# Antibody Fv variants against Fumarase D

The starting design was an antibody Fv modelled with its heavy-chain loops lying across a largely helical surface of Fumarase D from Enterobacterales.

Target sequence: MDYEAEAERRYQEMCRIVGDAVFVLTSERYETKRVAIADVLRTELAKGIEKWDEEQLQCMELAVRILEE

Starting design: VH: QVQLVQSGAEVKKPGASVKVSCKGSGYPFGLFFIFWVRQAPGQRLEWIGEILPFINLVKYNQKFKGRVTLTVDISASTAYMELSSLRSEDTAVYYCARDLTVAGTVLDIWGQGTLVTVSS VL: DVVMTQSPLSLPVTPGEPASISCRSSQSLLDSNGYNYLNWYLQKPGQSPQLLIYGASNRASGVPDRFSGSGSGTDFTLKISRVEAEDVGVYYCMQSLEYPLTFGQGTKVEIK

This is the structural model for those sequences.
Amino acid sequence: MDYEAEAERRYQEMCRIVGDAVFVLTSERYETKRVAIADVLRTELAKGIEKWDEEQLQCMELAVRILEE
Amino acid sequence: QVQLVQSGAEVKKPGASVKVSCKGSGYPFGLFFIFWVRQAPGQRLEWIGEILPFINLVKYNQKFKGRVTLTVDISASTAYMELSSLRSEDTAVYYCARDLTVAGTVLDIWGQGTLVTVSS
Amino acid sequence: DVVMTQSPLSLPVTPGEPASISCRSSQSLLDSNGYNYLNWYLQKPGQSPQLLIYGASNRASGVPDRFSGSGSGTDFTLKISRVEAEDVGVYYCMQSLEYPLTFGQGTKVEIK
């Protein structure tokens, strides 16, 4: 198993998810603050496995963790 | 199998520094926080700090700020904790642990511990 | 800092009997979603800590069902329904709601 490649792929997926959140805020004309981005992600996390697979949920959890440091 | 393997025991004099290594295997090392925790003889477990390897995001317990440095070598899947200006009170077993990265901090895999002895 | 207080600090038990350990926090560990930021760890003699319970009541992978966690807010309990010889060691609660992360004093469980 090439864990370094897996880590890179999941990091890129996390960055894409965060980027989507930024564009959501932009389209709604909100400021792109760390708290606001985390709130968008928490809203998506609440939708759970009905919308997102387990890996995507884990990426969102990690992103929120980073944003709230 | 997921594991964390730490470097061996160290004996140091007061005022010296120590650097403990923690090698992770069996999982995507860069995506999980590595926590450092110590336990002095007969004392509670004490959080030292944490690092997310992929982006070098660190957080330190203020008690150790200025004396502790957390680093990683991602290509070696290894985290390091360096503690400087050692005192006899720093004699403890030092652990690294992986955070599962769920709600809150959940330390699901622990290294075997590294005894650091600071002789007066 | 959030202070974690365990009782008892020493718990001699007879194999096959139940054991109960209390952990109290100086502030609520419950978030707005109903999650409690409280974990339990066991440190067996000569070993590193191992995760038993996270989120107050969720057993970690591989942990026998004789271990159960309960409680909410500031008062938490770890129960062992039937203590076995391999359960000896020091049990710690830890809060992960607020930095710095803090642990209880530990409860030493030993066979009498």

Residues are numbered sequentially along each chain. In heavy-chain CDR-H1, the G26 backbone hydrogen-bonded to target Y3, while P28 and L31 together covered target Y3, E6, A7, R10 and Y11. Hydrophobic CDR-H2 side chains extended the interface to target L62, I66 and E69. Heavy-chain F33, D99 and T105 converged on target R65.

All gains, losses and unchanged results described here are computed estimates, as are the structures, and none was measured.

## Trial 1

Heavy-chain L31→V, E50→Y and F54→D were predicted to weaken binding greatly relative to the start. L31 and F54 had lain against target A7 and Y11, and E50 had sat near the like-charged target E69. The variant could not be placed reliably, but lost hydrophobic surface may have outweighed any relief of repulsion.

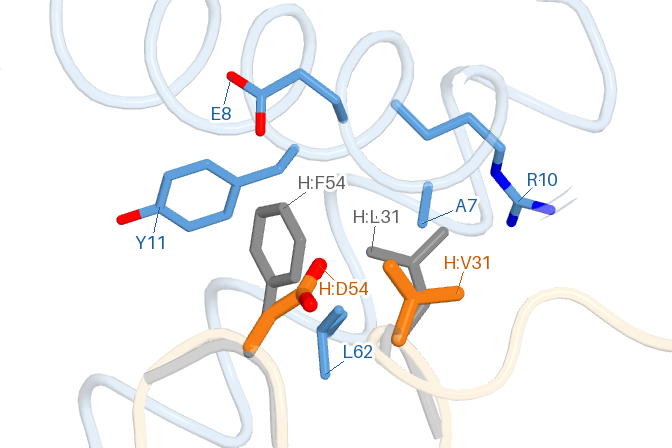
Heavy-chain L31→V and F54→D are overlaid on the earlier pose near target A7, R10 and Y11, with old side chains gray, new ones orange and target residues blue. Only one of the repeated predictions is pictured each time, with dashes for its possible hydrogen bonds; the text counts only contacts that most of the models share.

## Trial 2

With heavy-chain F33→Y, F54→L and K59→H, the design ranked far lower. The original rings had rested against target R65 and around target Y11, respectively, while K59 had grazed target E69. Without a dependable model, the loss could not be assigned to any one replacement.

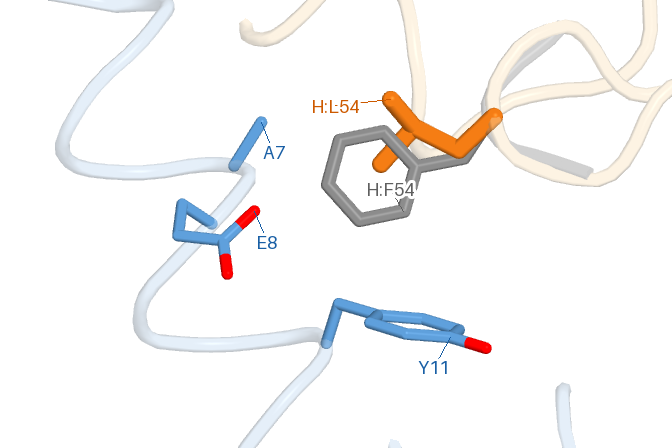
Heavy-chain F54→L is overlaid on the earlier pose beside target A7, E8 and Y11.

## Trial 3

Heavy-chain G104→W alone made predicted binding much weaker. The glycine had only brushed target R65, and the variant's placement was uncertain. CDR-H3 may have needed glycine's small size or backbone freedom here.

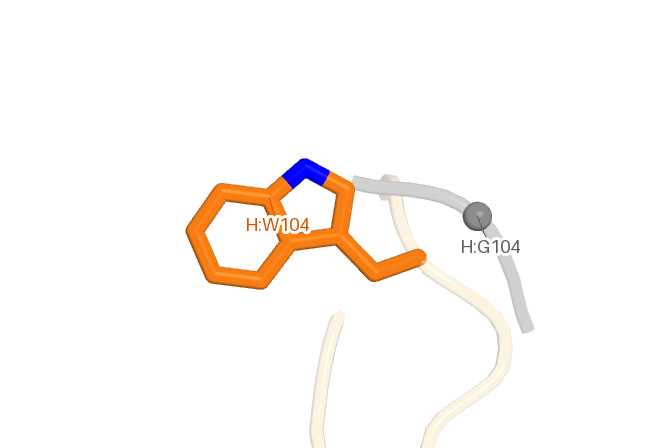
Heavy-chain G104→W appears on the earlier pose, with no target residue close enough to draw.

## Trial 4

The variant carrying heavy-chain I55→W and L57→V was predicted to bind far worse. I55 had contacted target Y11 and I66, and L57 had reached target I66 and E69. No reliable arrangement emerged, suggesting that shape mattered here as well as hydrophobicity.

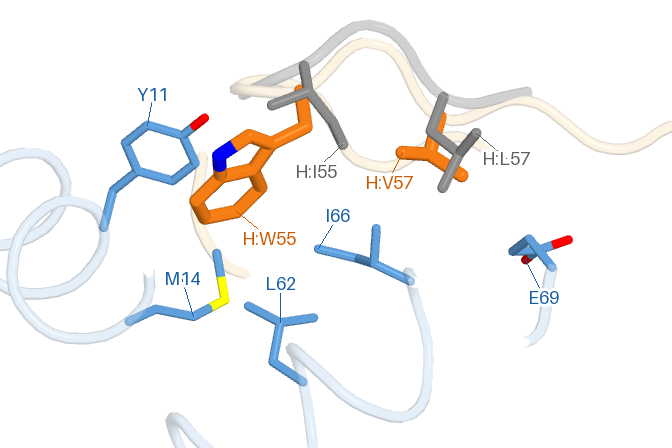
Heavy-chain I55→W and L57→V are superimposed on the earlier pose near target Y11, I66 and E69.

## Trial 5

Heavy-chain F54→V with G104→E ranked far below the running best. Valine removed the ring beside target A7, E8 and Y11, while glutamate introduced an acid near target R65. Any charge attraction apparently failed to compensate, although the new contacts could not be established.

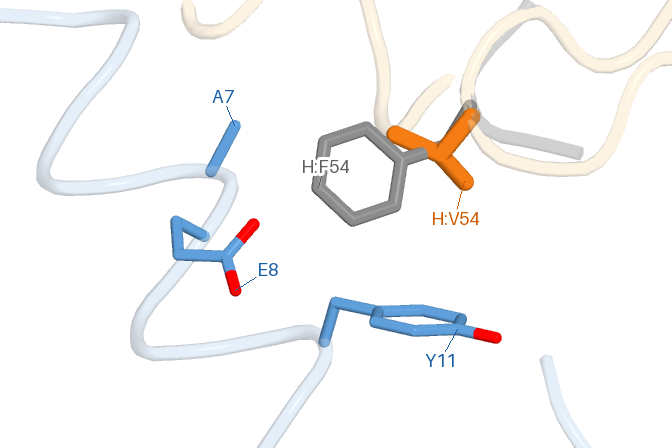
Heavy-chain F54→V is shown on the earlier pose with target A7, E8 and Y11.

## Trial 6

Heavy-chain F33→D and V102→F, together with light-chain Y99→E, were predicted to diminish binding sharply. All the original residues had bordered target R65, with F33 making the firmest contact. Acids might seem suited to arginine, but this combination gave no trustworthy complex, and the cause remained unresolved.

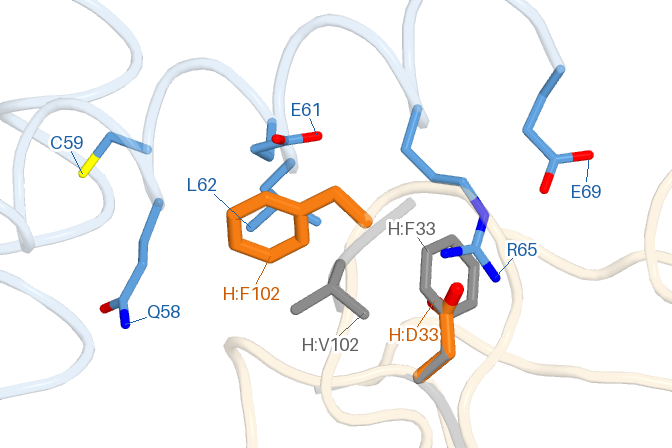
Heavy-chain V102→F and F33→D are overlaid on the earlier pose near target E61, L62 and R65.

## Trial 7

Predicted binding was much weaker after heavy-chain L31→K and F54→D. Both positions had supplied nonpolar contact with target A7 and Y11. The new geometry was uncertain, but burying charges against a methyl group and an aromatic ring would plausibly be costly.

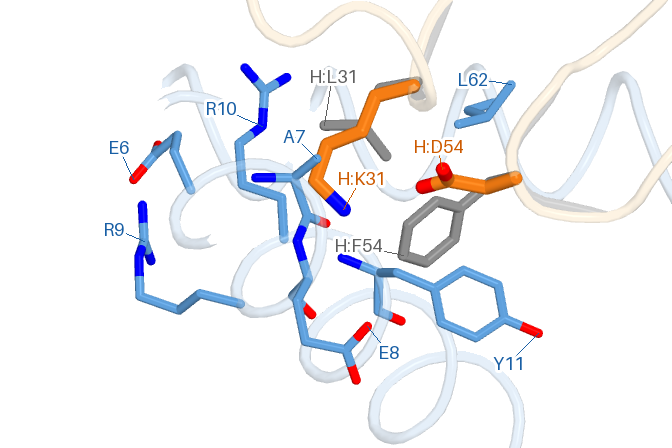
Heavy-chain L31→K and F54→D appear on the earlier pose beside target A7, R10 and Y11.

## Trial 8

Heavy-chain L100→K was predicted to strengthen binding, and the variant became the running best. Leucine had made no consistent target contact, whereas the lysine's backbone hydrogen-bonded to target Q58. Heavy-chain F32 and T101 also settled against Q58, and heavy-chain L31 reached target L62, while heavy-chain F54 left target A7. Because the new bond used the backbone, the benefit may have come from repositioning the loop.

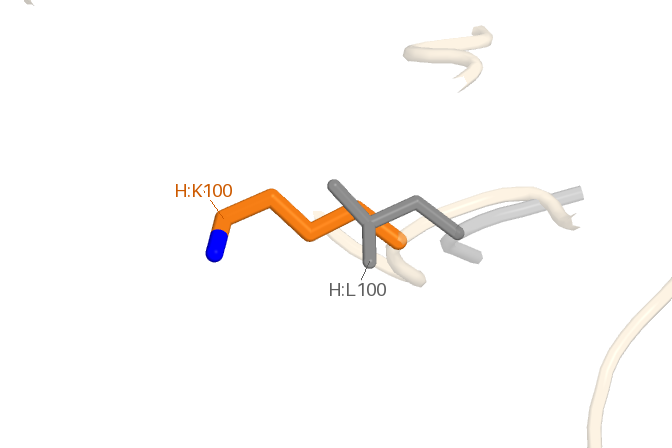
Heavy-chain L100→K is shown with no target residue near enough to draw.

## Trial 9

Adding heavy-chain T101→G and A103→G gave a design that ranked higher, and both were carried forward. Position 101 gave up close packing against target Q58, E61 and L62 for light contacts, while position 103 went from skimming target E61 to bonding with it through the backbone. Heavy-chain K100 gained a salt bridge to target E54, and heavy-chain V102 met target L57 but lost its hydrogen bond to target R65. The glycines may have let CDR-H3 fit the helix more closely.

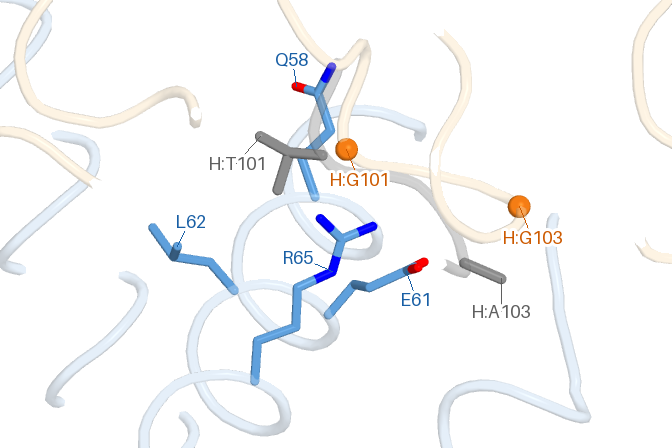
Heavy-chain T101→G and A103→G are shown with target Q58, E61, L62 and R65.

## Trial 10

Heavy-chain G101→F and G103→A, combined with light-chain E98→P, were predicted to weaken binding severely. G101 had lain lightly against the target helix, G103 had bonded to target E61, and light-chain E98 had lacked a stable target partner. Crowding of CDR-H3 was plausible, but the model was unreliable and the proline could also have contributed.

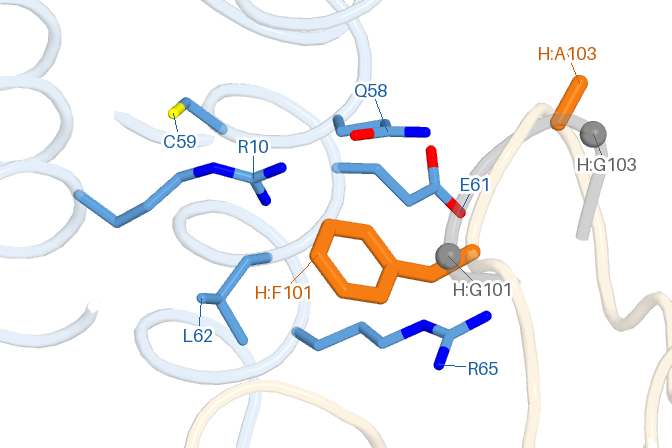
Heavy-chain G101→F and G103→A appear with target Q58, E61, L62 and R65.

## Trial 11

The design with heavy-chain L52→V and T105→D ranked far lower. L52 had nestled against target L62 and I66, while T105 had only marginal contact with target R65. Valine may have been too short for that hydrophobic patch, though no dependable structure confirmed this.

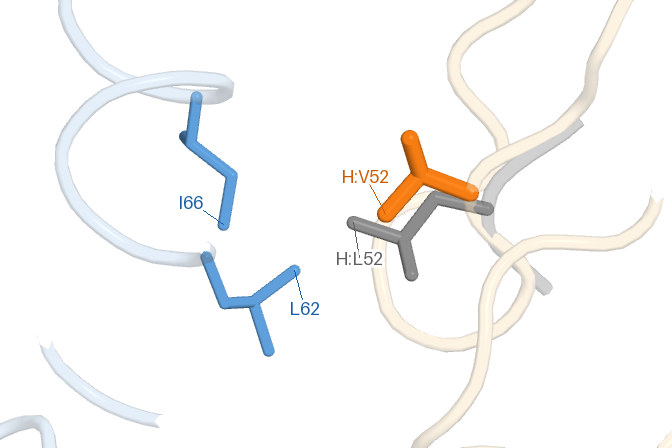
Heavy-chain L52→V is superimposed on the earlier pose beside target L62 and I66.

## Trial 12

Heavy-chain L52→D and light-chain N33→L left predicted binding far weaker. Aspartate put a charge where leucine had met target L62 and I66, probably a poor match. Light-chain N33 had contacted target A46, however, and the uncertain model could not separate the effects.

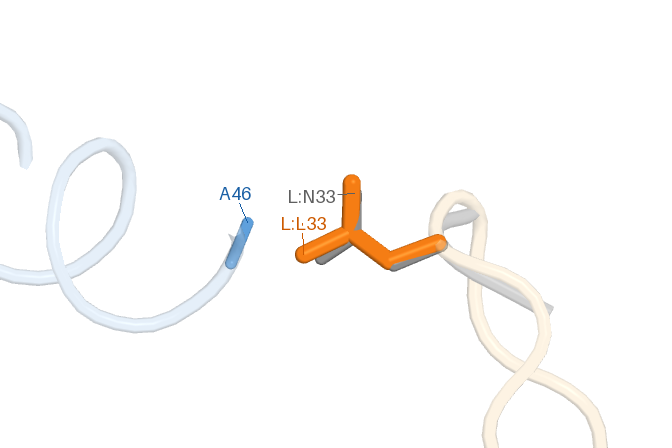
Light-chain N33→L is overlaid on the earlier pose next to target A46.

## Trial 13

On its own, heavy-chain F33→K was predicted to diminish binding greatly. The ring had lain against target L62 and R65. Lysine's position could not be determined, but it likely sacrificed that packing and brought a positive charge close to the arginine.

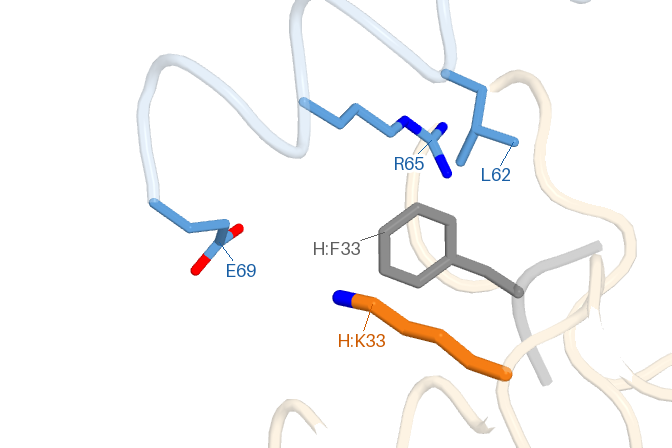
Heavy-chain F33→K is shown with target L62, R65 and E69.

## Trial 14

Heavy-chain G26→F, G30→T and F54→L were together predicted to boost binding, and all were kept. F26 exchanged a backbone hydrogen bond to target Y3 for packing against it, and T30 made a new, faint contact with target A7. L54 retained target Y11 but not I66, and heavy-chain F33 lost target L62. The aromatic contact with Y3 may have helped, although no replacement was tested alone.

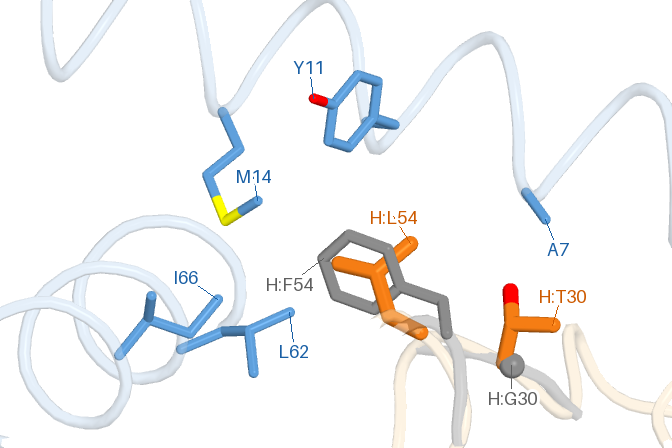
Heavy-chain F54→L and G30→T appear with target A7, Y11, M14 and I66.

## Trial 15

With heavy-chain F26→G, P28→S and G101→F, the Fv was predicted to bind far worse. F26 had covered target Y3, P28 had met target E6, A7 and R10, and G101 had skimmed target L57, Q58 and E61. No firm placement was obtained, leaving both lost CDR-H1 packing and added CDR-H3 bulk as possible causes.

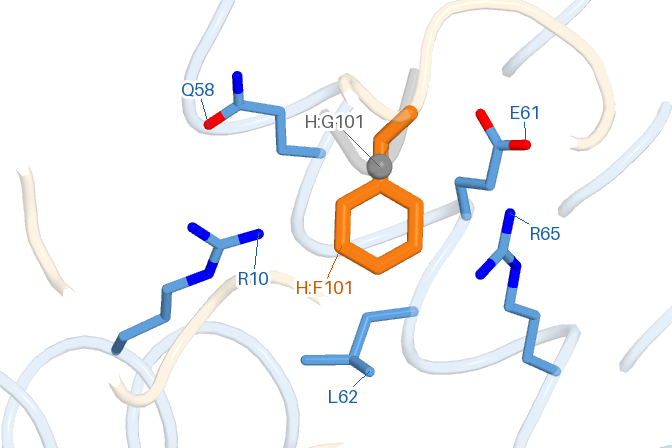
Heavy-chain G101→F is shown among target R10, Q58, E61, L62 and R65.

## Trial 16

Heavy-chain F33→E and L54→F ranked lower than the running best. E33 formed a salt bridge with target R65 in place of ring packing, and F54 regained target I66 alongside Y11. These apparent gains did not explain the decline; possibly the charge pair was worth less than the aromatic surface it replaced.

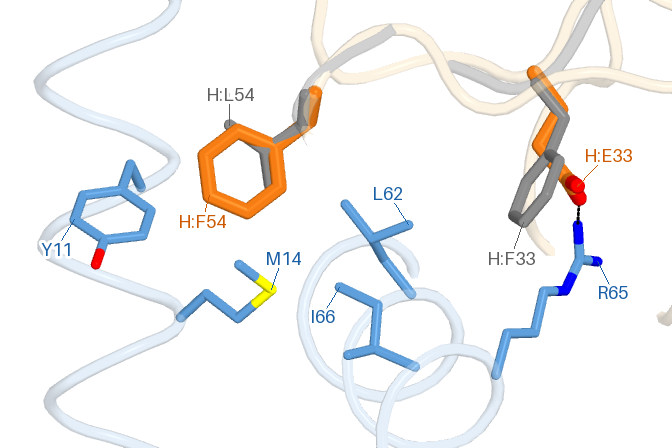
Heavy-chain L54→F and F33→E appear with target Y11, L62, R65 and I66.

## Trial 17

Predicted binding was about the same after heavy-chain L57→K and G103→V, and neither was retained. K57 traded contact with target E69 for hydrogen bonding to the backbone of target R65 and E68, while V103 lost the bond to target E61. Heavy-chain V102 gained a backbone bond to target R65, but packing against target L57 and Q58 was lost. The changes may have cancelled out.

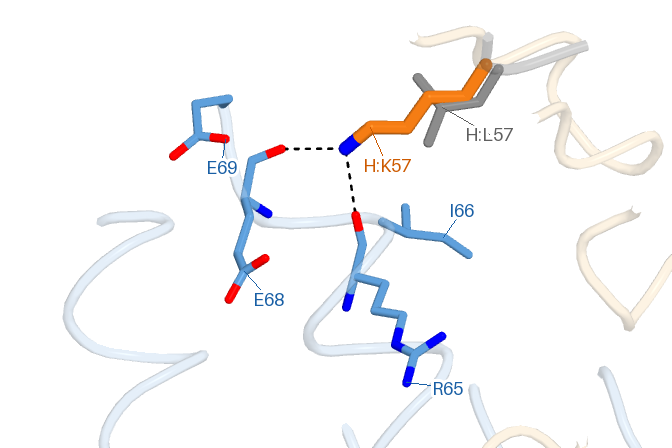
Heavy-chain L57→K is shown with target R65, I66, E68 and E69.

## Trial 18

Heavy-chain D99→E ranked about level with the running best and was not adopted. Aspartate no longer held a consistent target contact, whereas the longer glutamate formed a salt bridge with target R65. The cost of desolvating and ordering those side chains may have offset their attraction.

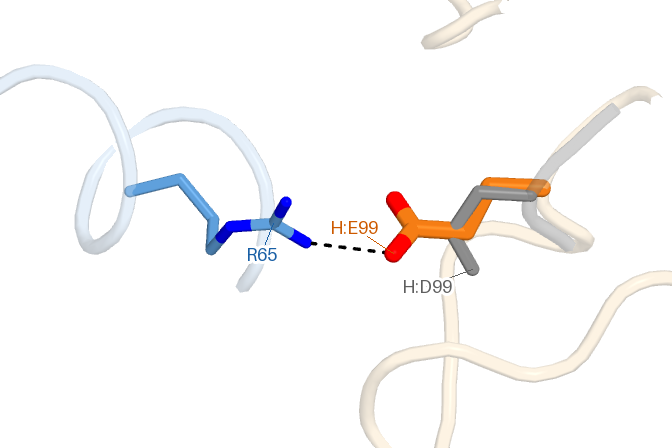
Heavy-chain D99→E is shown beside target R65.

## The overall best design

The design from trial 14 was the best overall, carrying heavy-chain G26→F, G30→T, F54→L, L100→K, T101→G and A103→G. It ranked far higher than the start, and its interface was predicted with moderate confidence.

Final design: VH: QVQLVQSGAEVKKPGASVKVSCKGSFYPFTLFFIFWVRQAPGQRLEWIGEILPLINLVKYNQKFKGRVTLTVDISASTAYMELSSLRSEDTAVYYCARDKGVGGTVLDIWGQGTLVTVSS VL: DVVMTQSPLSLPVTPGEPASISCRSSQSLLDSNGYNYLNWYLQKPGQSPQLLIYGASNRASGVPDRFSGSGSGTDFTLKISRVEAEDVGVYYCMQSLEYPLTFGQGTKVEIK

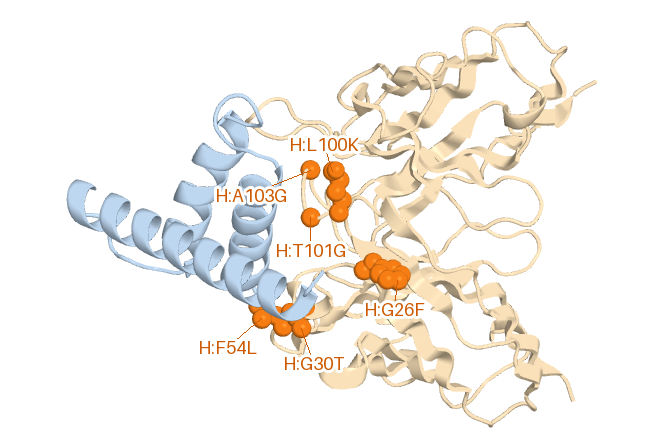
The whole final complex is shown with the target pale blue, the binder pale orange and side chains that differ from the start as orange spheres.

## What the predictions favored

The predictions favored a broad nonpolar heavy-chain surface. F26, P28 and L31 covered the target helix from Y3 to R10, while L52, L54 and I55 met target Y11, L62 and I66. Phenylalanines at heavy-chain 32 and 33 lay against target Q58 and R65, and light-chain N33 added contact with target A46.

In heavy-chain CDR-H3, they favored lysine at 100, within reach of target E54, and glycines at 101, 103 and 104 around V102. This arrangement presented the loop's backbone to target E61 for hydrogen bonding, although valine at 103 was tolerated in one combination.

The clearest replacements to avoid were lysine at heavy-chain 33 and tryptophan at heavy-chain 104, each tested alone. Combined replacements also argued, less directly, against charges or valine at heavy-chain 31, 52 and 54, and against large rings at heavy-chain 55 and 101. Variants that added a salt bridge to target R65 brought no predicted gain, so the predictions favored preserving fitted hydrophobic contacts and a glycine-rich CDR-H3 over adding acids around that arginine.